A nanobody against a DUF7111 family protein

The target was a DUF7111 family protein from the Rhizobium/Agrobacterium group.

Target sequence: MATDIDIKAQALSSARTRILALQEQMTERVLAMAAEVEKLMDVVSATEAKAFLKARCNLPAVELSTYVGFEKALKGAEEVLRTGRVSFPVVKALVAADADTREDVLARIAAGAQIDTREKQALASPVPLSPLSL

Starting nanobody, numbered sequentially along the chain: QVQLVESGGGSVQAGGSLRLSCAASGSIFSRLLFGWYRQAPGKQRELVAAIASSGRPAYADFVKGRFTISRDNAKNTVYLQMNSLKPEDTAVYYCKAELFGARSRSEPYGYWGQGTQVTVSS

Predicted complex (target, then binder):
């Protein structure tokens, strides 16, 4: 007979599995968007791509620099990002980070490390977002 | 273009040591991030260790201090020192070099070696 503790443990384990799957799907959608913007930039400049995404696709202004800058910063890292179930805020921080910080964080994600609070803080602190959105 | 050649694999008894080498060609060695991956039969390829262009390493949890990754920019070579080897470490080990984001669209963003077999017997 399962105890209340066993029922709670089973529910938490099941929820963890479903939440991790949803996080992976969210990462997949970020990567798919980045791939679509990369295709767009086969035919237009970065400036034209931002204007198009804002005006014709209603992409939020705060996301423009991340998707347009993704290829230059993160192309080749897609499997690392997928395996790490990396969220959009972390992708944005990685695109905005300097190359050394970006490489260090990507290596840790690839090794199976979770992005901890200190790593999130380091990515967010060094690079103001407003100059990249221009 | 970067070409990678692994060496140093072989057979060893459990508890033994091996040192893998990854010799890289090309002028951009010092700008590359390197990783050692392994793949056992029927399993997915998994990262063992990575080393950034800065020389800072990262390790998978299962390594537990047994392996050390290093790089020698003068020799264009990355090493994986493997100590306290277990039968579970038996796999083909691959070197991967990555140069994220600083490429033309027609160039690969990652380069793989051919792999070197490591076999650890009980």
């Amino acid at each position: 007979m399962a105890t209340d503790i066993d029922i709670k443990a089973q529910a938490l384990s099941s929820a963890r599995t479903r939440i991790l799957a949803l996080q992976e799907q969210m990462t997949e959608r970020v990567l798919a968007m980045a791939a679509e913007v990369e295709k767009l930039m086969d035919v237009v400049s970065a400036t034209e791509a931002k204007a198009f995404l804002k005006a014709r696709c209603n992409l939020p202004a705060v996301e423009l620099s991340t998707y347009v800058g993704f290829e230059k910063a993160l192309k080749g890292a897609e499997e690392v990002l997928r395996t790490g179930r990396v969220s959009f805020p972390v992708v944005k921080a990685l695109v905005a980070a300097d190359a050394d910080t970006r490489e260090d964080v990507l290596a840790r994600i690839a090794a199976g490390a979770q992005i901890d609070t200190r790593e999130k803080q380091a990515l967010a602190s060094p690079v103001p977002l407003s100059p990249l959105s221009l | 273009q970067v070409q990678l050649v692994e060496s140093g694999g072989g057979s060893v008894q459990a508890g033994g040591s091996l040192r893998l080498s990854c010799a890289a060609s090309g002028s951009i060695f010092s700008r590359l991030l390197f990783g050692w991956y392994r793949q056992a039969p029927g399993k997915q390829r998994e990262l063992v260790a990575a080393i950034a262009s800065s020389g800072r390493p990262a390790y998978a949890d299962f390594v537990k201090g047994r392996f050390t990754i290093s790089r020698d920019n003068a020799k264009n070579t990355v090493y994986l020192q493997m100590n306290s080897l277990k039968p579970e470490d038996t796999a083909v080990y691959y070197c991967k070099a990555e140069l994220f984001g600083a490429r033309s669209r027609s160039e690969p963003y990652g380069y793989w070696g051919q792999g070197t077999q490591v076999t650890v017997s009980s």

All structures and binding outcomes here are computer predictions, not measurements.

The first variant carried F34M in the nanobody's CDR1. The starting design had no reliable placement on the target, so Phe34 had no known partner. All told, the variant was predicted to bind more weakly. It also lacked a reliable placement, leaving no contacts to explain the loss.

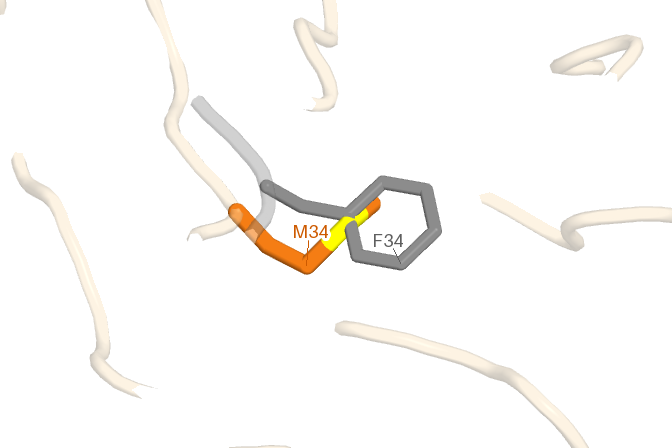
F34M, with no target residue close enough to draw; close-ups show old side chains in gray, new ones in orange and target residues in blue. Here and below, any dashes link polar atoms that lie close in one sampled model; a bond that most other predictions lack is treated as absent in the text.

E98W and A102E altered CDR3 of the still unplaced starting design. Under these replacements, predicted binding was better, and the variant became the baseline. A defined complex emerged, with Trp98 against the target's Val80 and Glu102 grazing its Glu71 and Lys75. Covering a nonpolar valine with an indole ring plausibly helped, though neither replacement was tested alone.

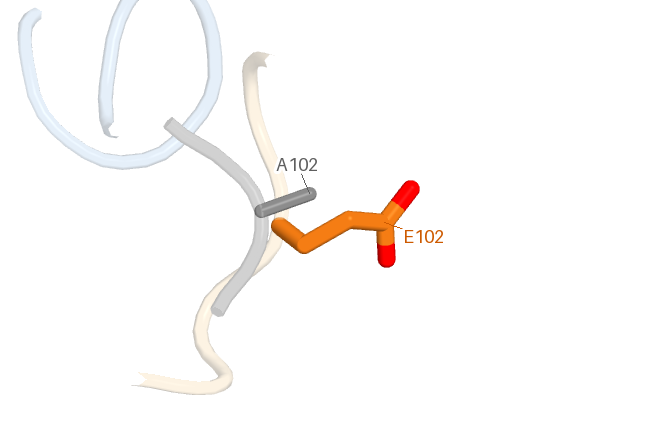
A102E, with the old binder laid onto the new pose and no target residue close enough to draw.

Y59L replaced a CDR2 tyrosine that brushed the target's Ala111, and R105K a CDR3 arginine with no steady partner. With both, predicted affinity held roughly steady, and the baseline stayed. Leu59 still brushed Ala111, Lys105 met the target's Glu71, and the binder's Glu102 gained a backbone hydrogen bond to the target's Lys72. These additions brought no evident net benefit.

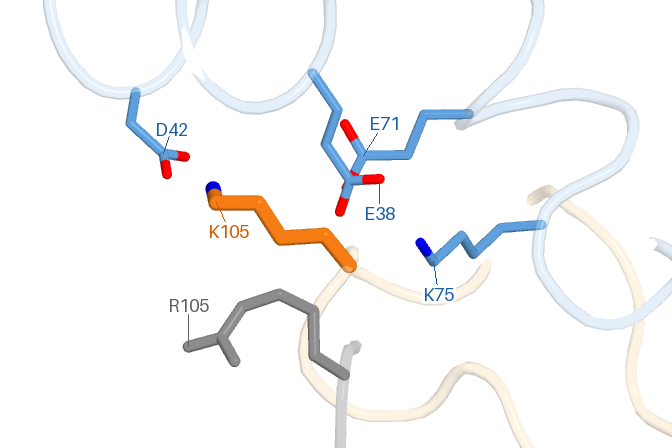
R105K with target residues Glu38, Asp42, Glu71 and Lys75.

A50F enlarged a CDR2 alanine that rested against the target's Ala107. This variant was predicted to bind far more weakly. The complex lost its definition, probably because a phenyl ring could not fit where two small side chains had met.

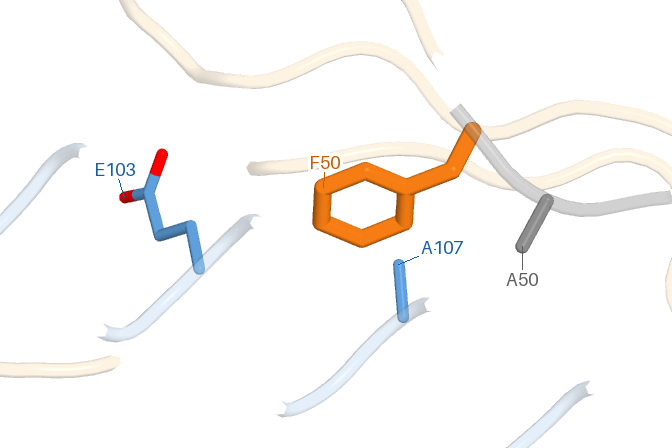
A50F with target residues Glu103 and Ala107.

S54L, F100L and E102P came together. In CDR2, Ser54 hydrogen-bonded to the target's Asp104; in CDR3, Phe100 lay against its Gly76, Ala77 and Leu106, and Glu102 grazed its Glu71 and Lys75. Under these replacements, modelled binding was worse. No dependable placement remained. Losing a hydroxyl, shrinking a nonpolar contact or constraining the loop with proline could each have contributed.

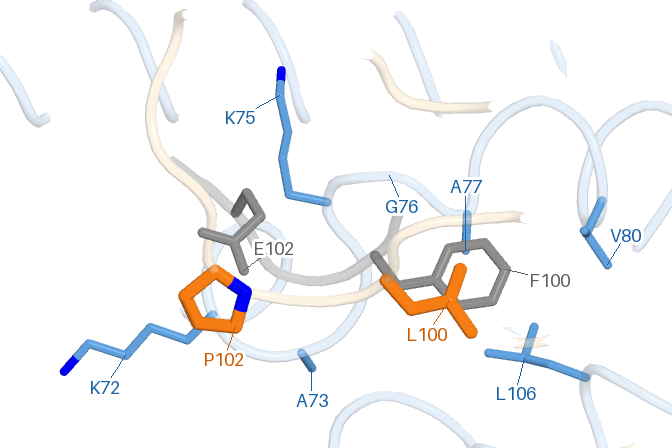
F100L and E102P with target residues including Lys72, Lys75, Gly76, Ala77 and Leu106.

A58S changed a CDR2 alanine nestled against the target's Ala107 and Arg108, while L99D changed a CDR3 leucine that skimmed its Lys75 and Gly76. With this pair, predicted affinity fell sharply. The binder's position became uncertain. Both replacements put polar groups in place of hydrocarbon, which may have made them costly to shield from water.

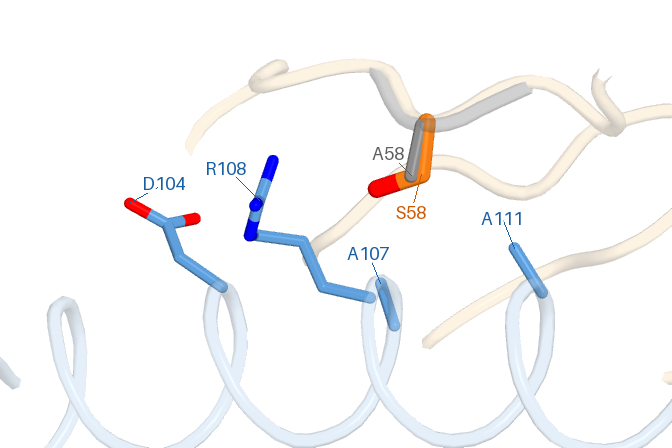
A58S, laid onto the earlier pose, with target residues Asp104, Ala107, Arg108 and Ala111.

R103K and G110D lay in CDR3, where Arg103 brushed the target's Glu71 and Gly110 had no steady partner. Overall, the variant was predicted to bind more strongly, and it became the baseline. Lys103 made no steady contact, and Asp110 sat near the target's like-charged Glu79, so the contacts did not explain the gain.

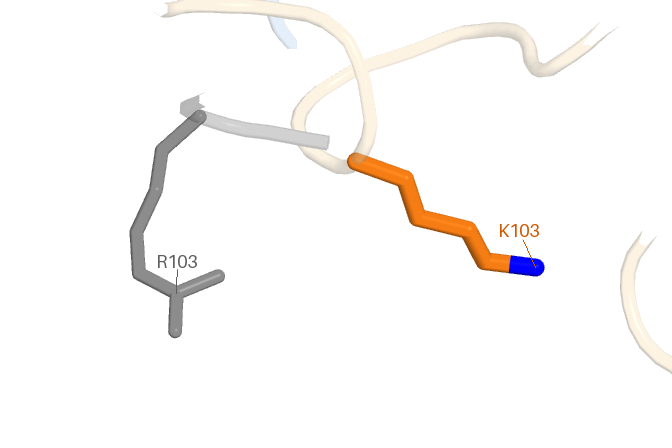
R103K, with the old binder laid onto the new pose and no target residue close enough to draw.

L33M replaced a CDR1 leucine that only just reached the target's Glu103. Under L33M, predicted binding was far better, and the replacement was carried forward. Met33 settled against the target's Leu106 and Ala107, while the binder's Phe100 gained contact with the target's Glu103. The longer, unbranched side chain probably reached nonpolar helix surface that leucine had fitted poorly.

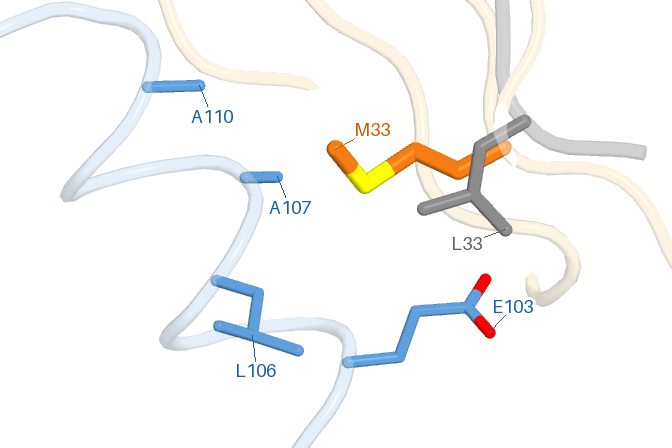
L33M with target residues Glu103, Leu106, Ala107 and Ala110.

A52H and G101W enlarged two small residues. Ala52 in CDR2 touched the target's Glu103, and Gly101 in CDR3 formed a backbone hydrogen bond with the backbone of its Lys75. With both, expected affinity dropped steeply. The variant had no trustworthy placement, suggesting that one or both rings obstructed a close approach.

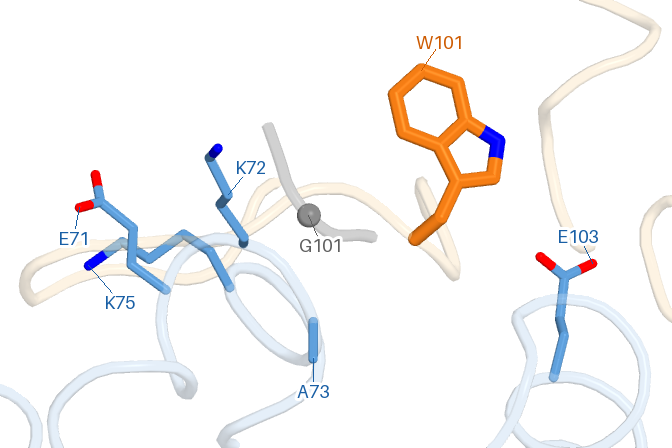
G101W, laid onto the earlier pose, with target residues including Lys72, Lys75 and Glu103.

The next variant combined M33F, R56Y and P108E. Met33 lay against the target's Leu106 and Ala107. Arg56 in CDR2 contacted its Pro131 and formed a salt bridge with its Asp104, while Pro108 in CDR3 had no steady partner. All told, the variant was predicted to bind more weakly. Phe33 kept methionine's partners and added the target's Glu103, Tyr56 met the target's Asp104 and Arg108 without a salt bridge, and the binder's Glu108 stayed free. No single cause stood out.

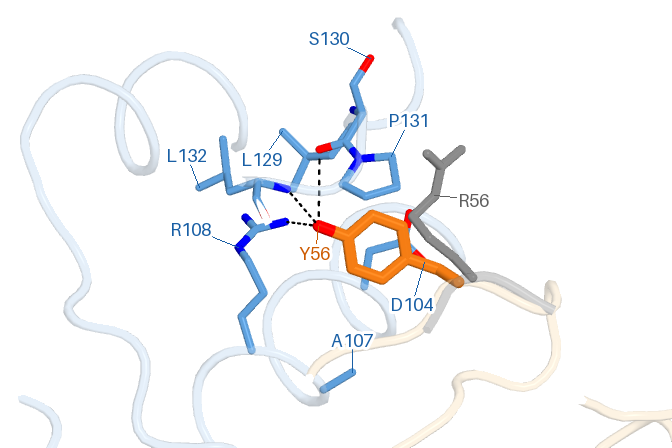
R56Y with target residues including Asp104, Arg108 and Pro131.

P57N replaced a CDR2 proline with no steady partner, and G101Y the glycine bonded to the backbone of the target's Lys75. Under this pair, computed binding was much worse. The complex was again ill-defined. A ring at binder position 101 may have crowded the backbone contact, although losing proline could also have loosened CDR2.

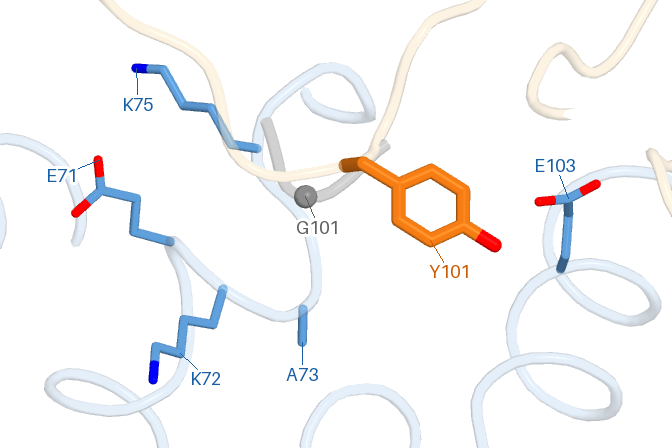
G101Y, laid onto the earlier pose, with target residues including Lys72, Lys75 and Glu103.

R56M alone replaced the arginine that touched the target's Pro131 and paired with its Asp104. Predicted affinity held about steady, and the baseline was unchanged. Met56 lay against the target's Asp104, Arg108 and Pro131. The salt bridge thus appeared dispensable, perhaps because broader packing compensated.

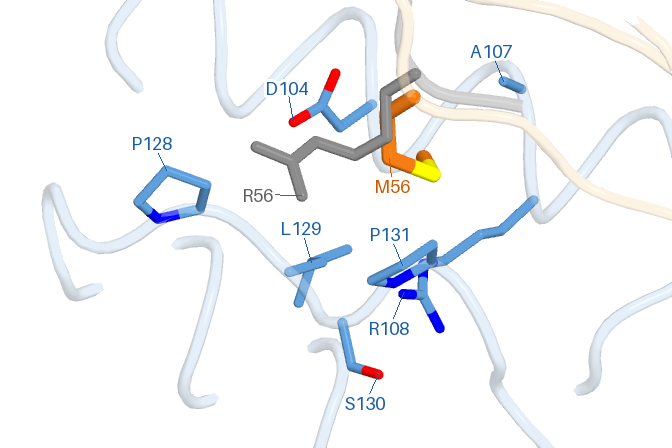
R56M with target residues including Asp104, Arg108 and Pro131.

M33L and E102A restored two starting residues. Met33 contacted the target's Leu106 and Ala107, whereas Glu102 had no steady partner in this baseline. The variant was predicted to bind far more weakly. Leu33 touched the target's Glu103 and Ala107 but missed Leu106, Ala102 made no steady contact, and Phe100 lost the target's Glu103. A new salt bridge from Arg105 to the target's Glu38 did not compensate. Given the earlier effect of L33M alone, losing methionine was the likelier cause.

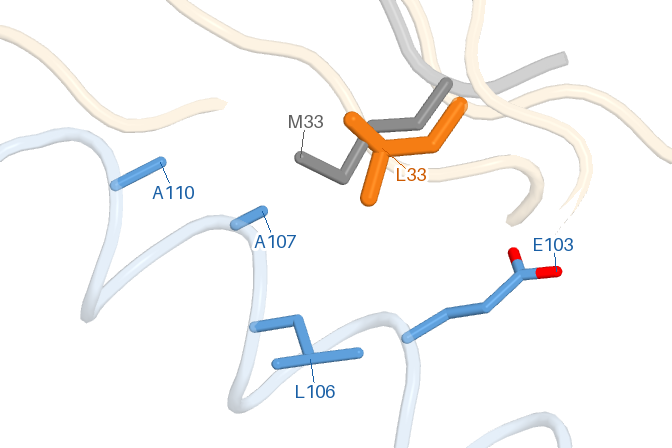
M33L with target residues Glu103, Leu106, Ala107 and Ala110.

G101D and R105H changed CDR3, where Gly101 bonded to the target's Lys75 and Arg105 now formed a salt bridge with its Asp42. Under these replacements, predicted binding was far worse. No reliable placement survived. Aspartate may have disturbed the backbone pairing, and the shift toward negative charge may have suited the nearby acidic target residues poorly.

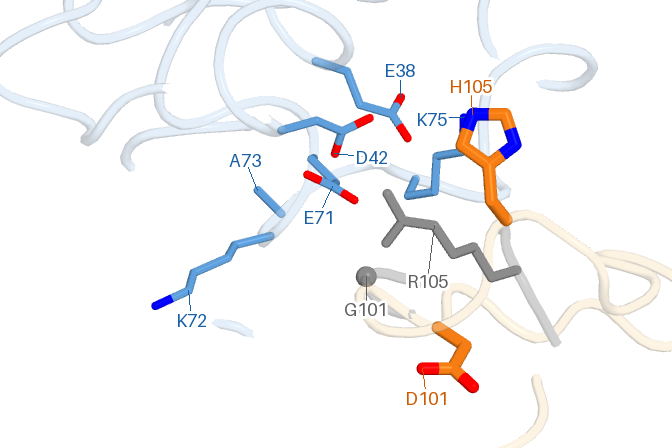
G101D and R105H, laid onto the earlier pose, with target residues including Glu38, Asp42, Glu71 and Lys75.

Y59M replaced the tyrosine brushing the target's Ala111, and G101Q the glycine paired with its Lys75. With both, modelled affinity fell. Met59 still brushed Ala111. Gln101 lost the backbone bond, instead touching the target's Ala99 and hydrogen-bonding to its Asp100 and Glu103, while Arg105 formed a salt bridge with its Glu71. The loop had apparently moved, and its new contacts seemed a poor exchange.

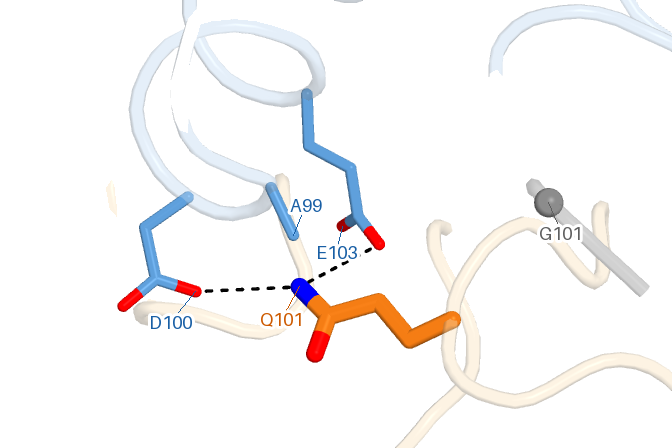
G101Q, with the old binder laid onto the new pose, and target residues Ala99, Asp100 and Glu103.

L32F, R56W and Y59W introduced larger rings. Leu32 in CDR1 had no steady partner, Arg56 engaged the target's Asp104 and Pro131, and Tyr59 grazed its Ala111. In sum, the variant was predicted to bind much more weakly. Phe32 remained free, Trp56 touched only Asp104, and Trp59 still just grazed Ala111. The binder's Ala52 gained the target's Asp104, but Phe100 lost its contact with the target's Glu103. The added bulk may have shifted the fit.

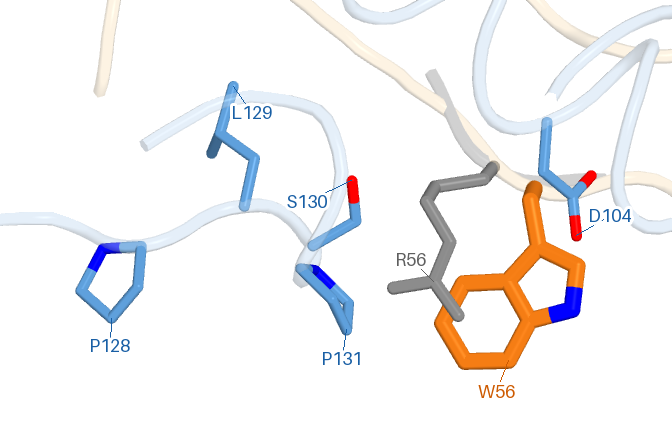
R56W with target residues including Asp104 and Pro131.

A52S, R56F and S106G were made together. Ala52 touched the target's Glu103, Arg56 engaged its Asp104 and Pro131, and Ser106 in CDR3 had no steady partner. Under these replacements, predicted binding was better, and all were kept. Ser52 contacted the target's Glu103 and Asp104, hydrogen-bonding to the latter. Phe56 lay against the target's Asp104 and Arg108, and Gly106 stayed free. A small hydroxyl beside a carboxylate offered a plausible gain, though its share was not isolated.

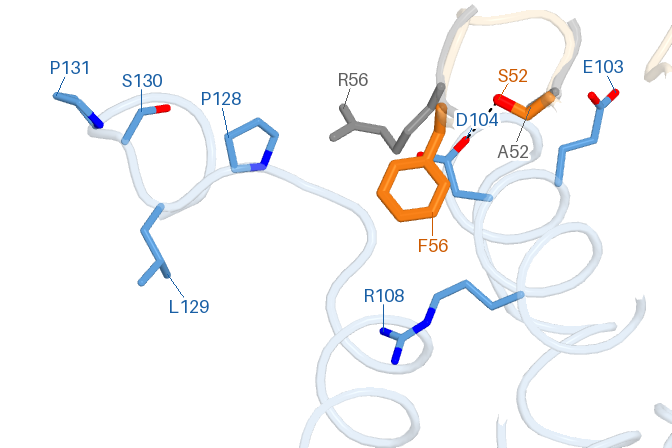
R56F and A52S with target residues including Glu103, Asp104, Arg108 and Pro131.

This variant was the best overall, with a well-defined modelled interface and far stronger predicted binding than the start. It carried L33M, A52S, R56F, E98W, A102E, R103K, S106G and G110D.

Final sequence: QVQLVESGGGSVQAGGSLRLSCAASGSIFSRLMFGWYRQAPGKQRELVAAISSSGFPAYADFVKGRFTISRDNAKNTVYLQMNSLKPEDTAVYYCKAWLFGEKSRGEPYDYWGQGTQVTVSS

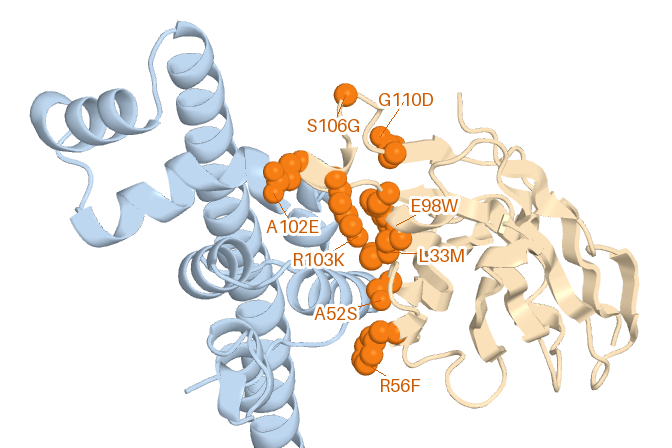
The final complex, with the target pale blue, the binder pale orange and side chains that differ from the start as orange spheres.

The predictions favored nonpolar cover for the target's helical stretch from Leu106 to Ala111. The clearest preferences were the binder's flexible Met33 against Leu106 and Ala107, and its small Ala50 opposite Ala107, supported by Ala58 and framework Leu47. The target's acidic Glu103 and Asp104 were met by hydrogen bonds from the binder's Ser52, Ser53 and Ser54, and by a salt bridge from the binder's Lys103 to Glu103. Binder position 56 did not appear to need a charge, with methionine matching arginine and phenylalanine serving in the final design.

In CDR3, the favored design placed aromatic Trp98, Phe100 and Tyr109 over the target's surface from Lys75 to Val80, while Gly101 and Glu102 paired with the backbone of the target's Lys75 and Lys72. The predictions argued most directly against bulk at binder position 50 and leucine at 33. They also disfavored every variant that replaced Gly101, and the one that made positions 58 and 99 polar, although those changes were never tested singly.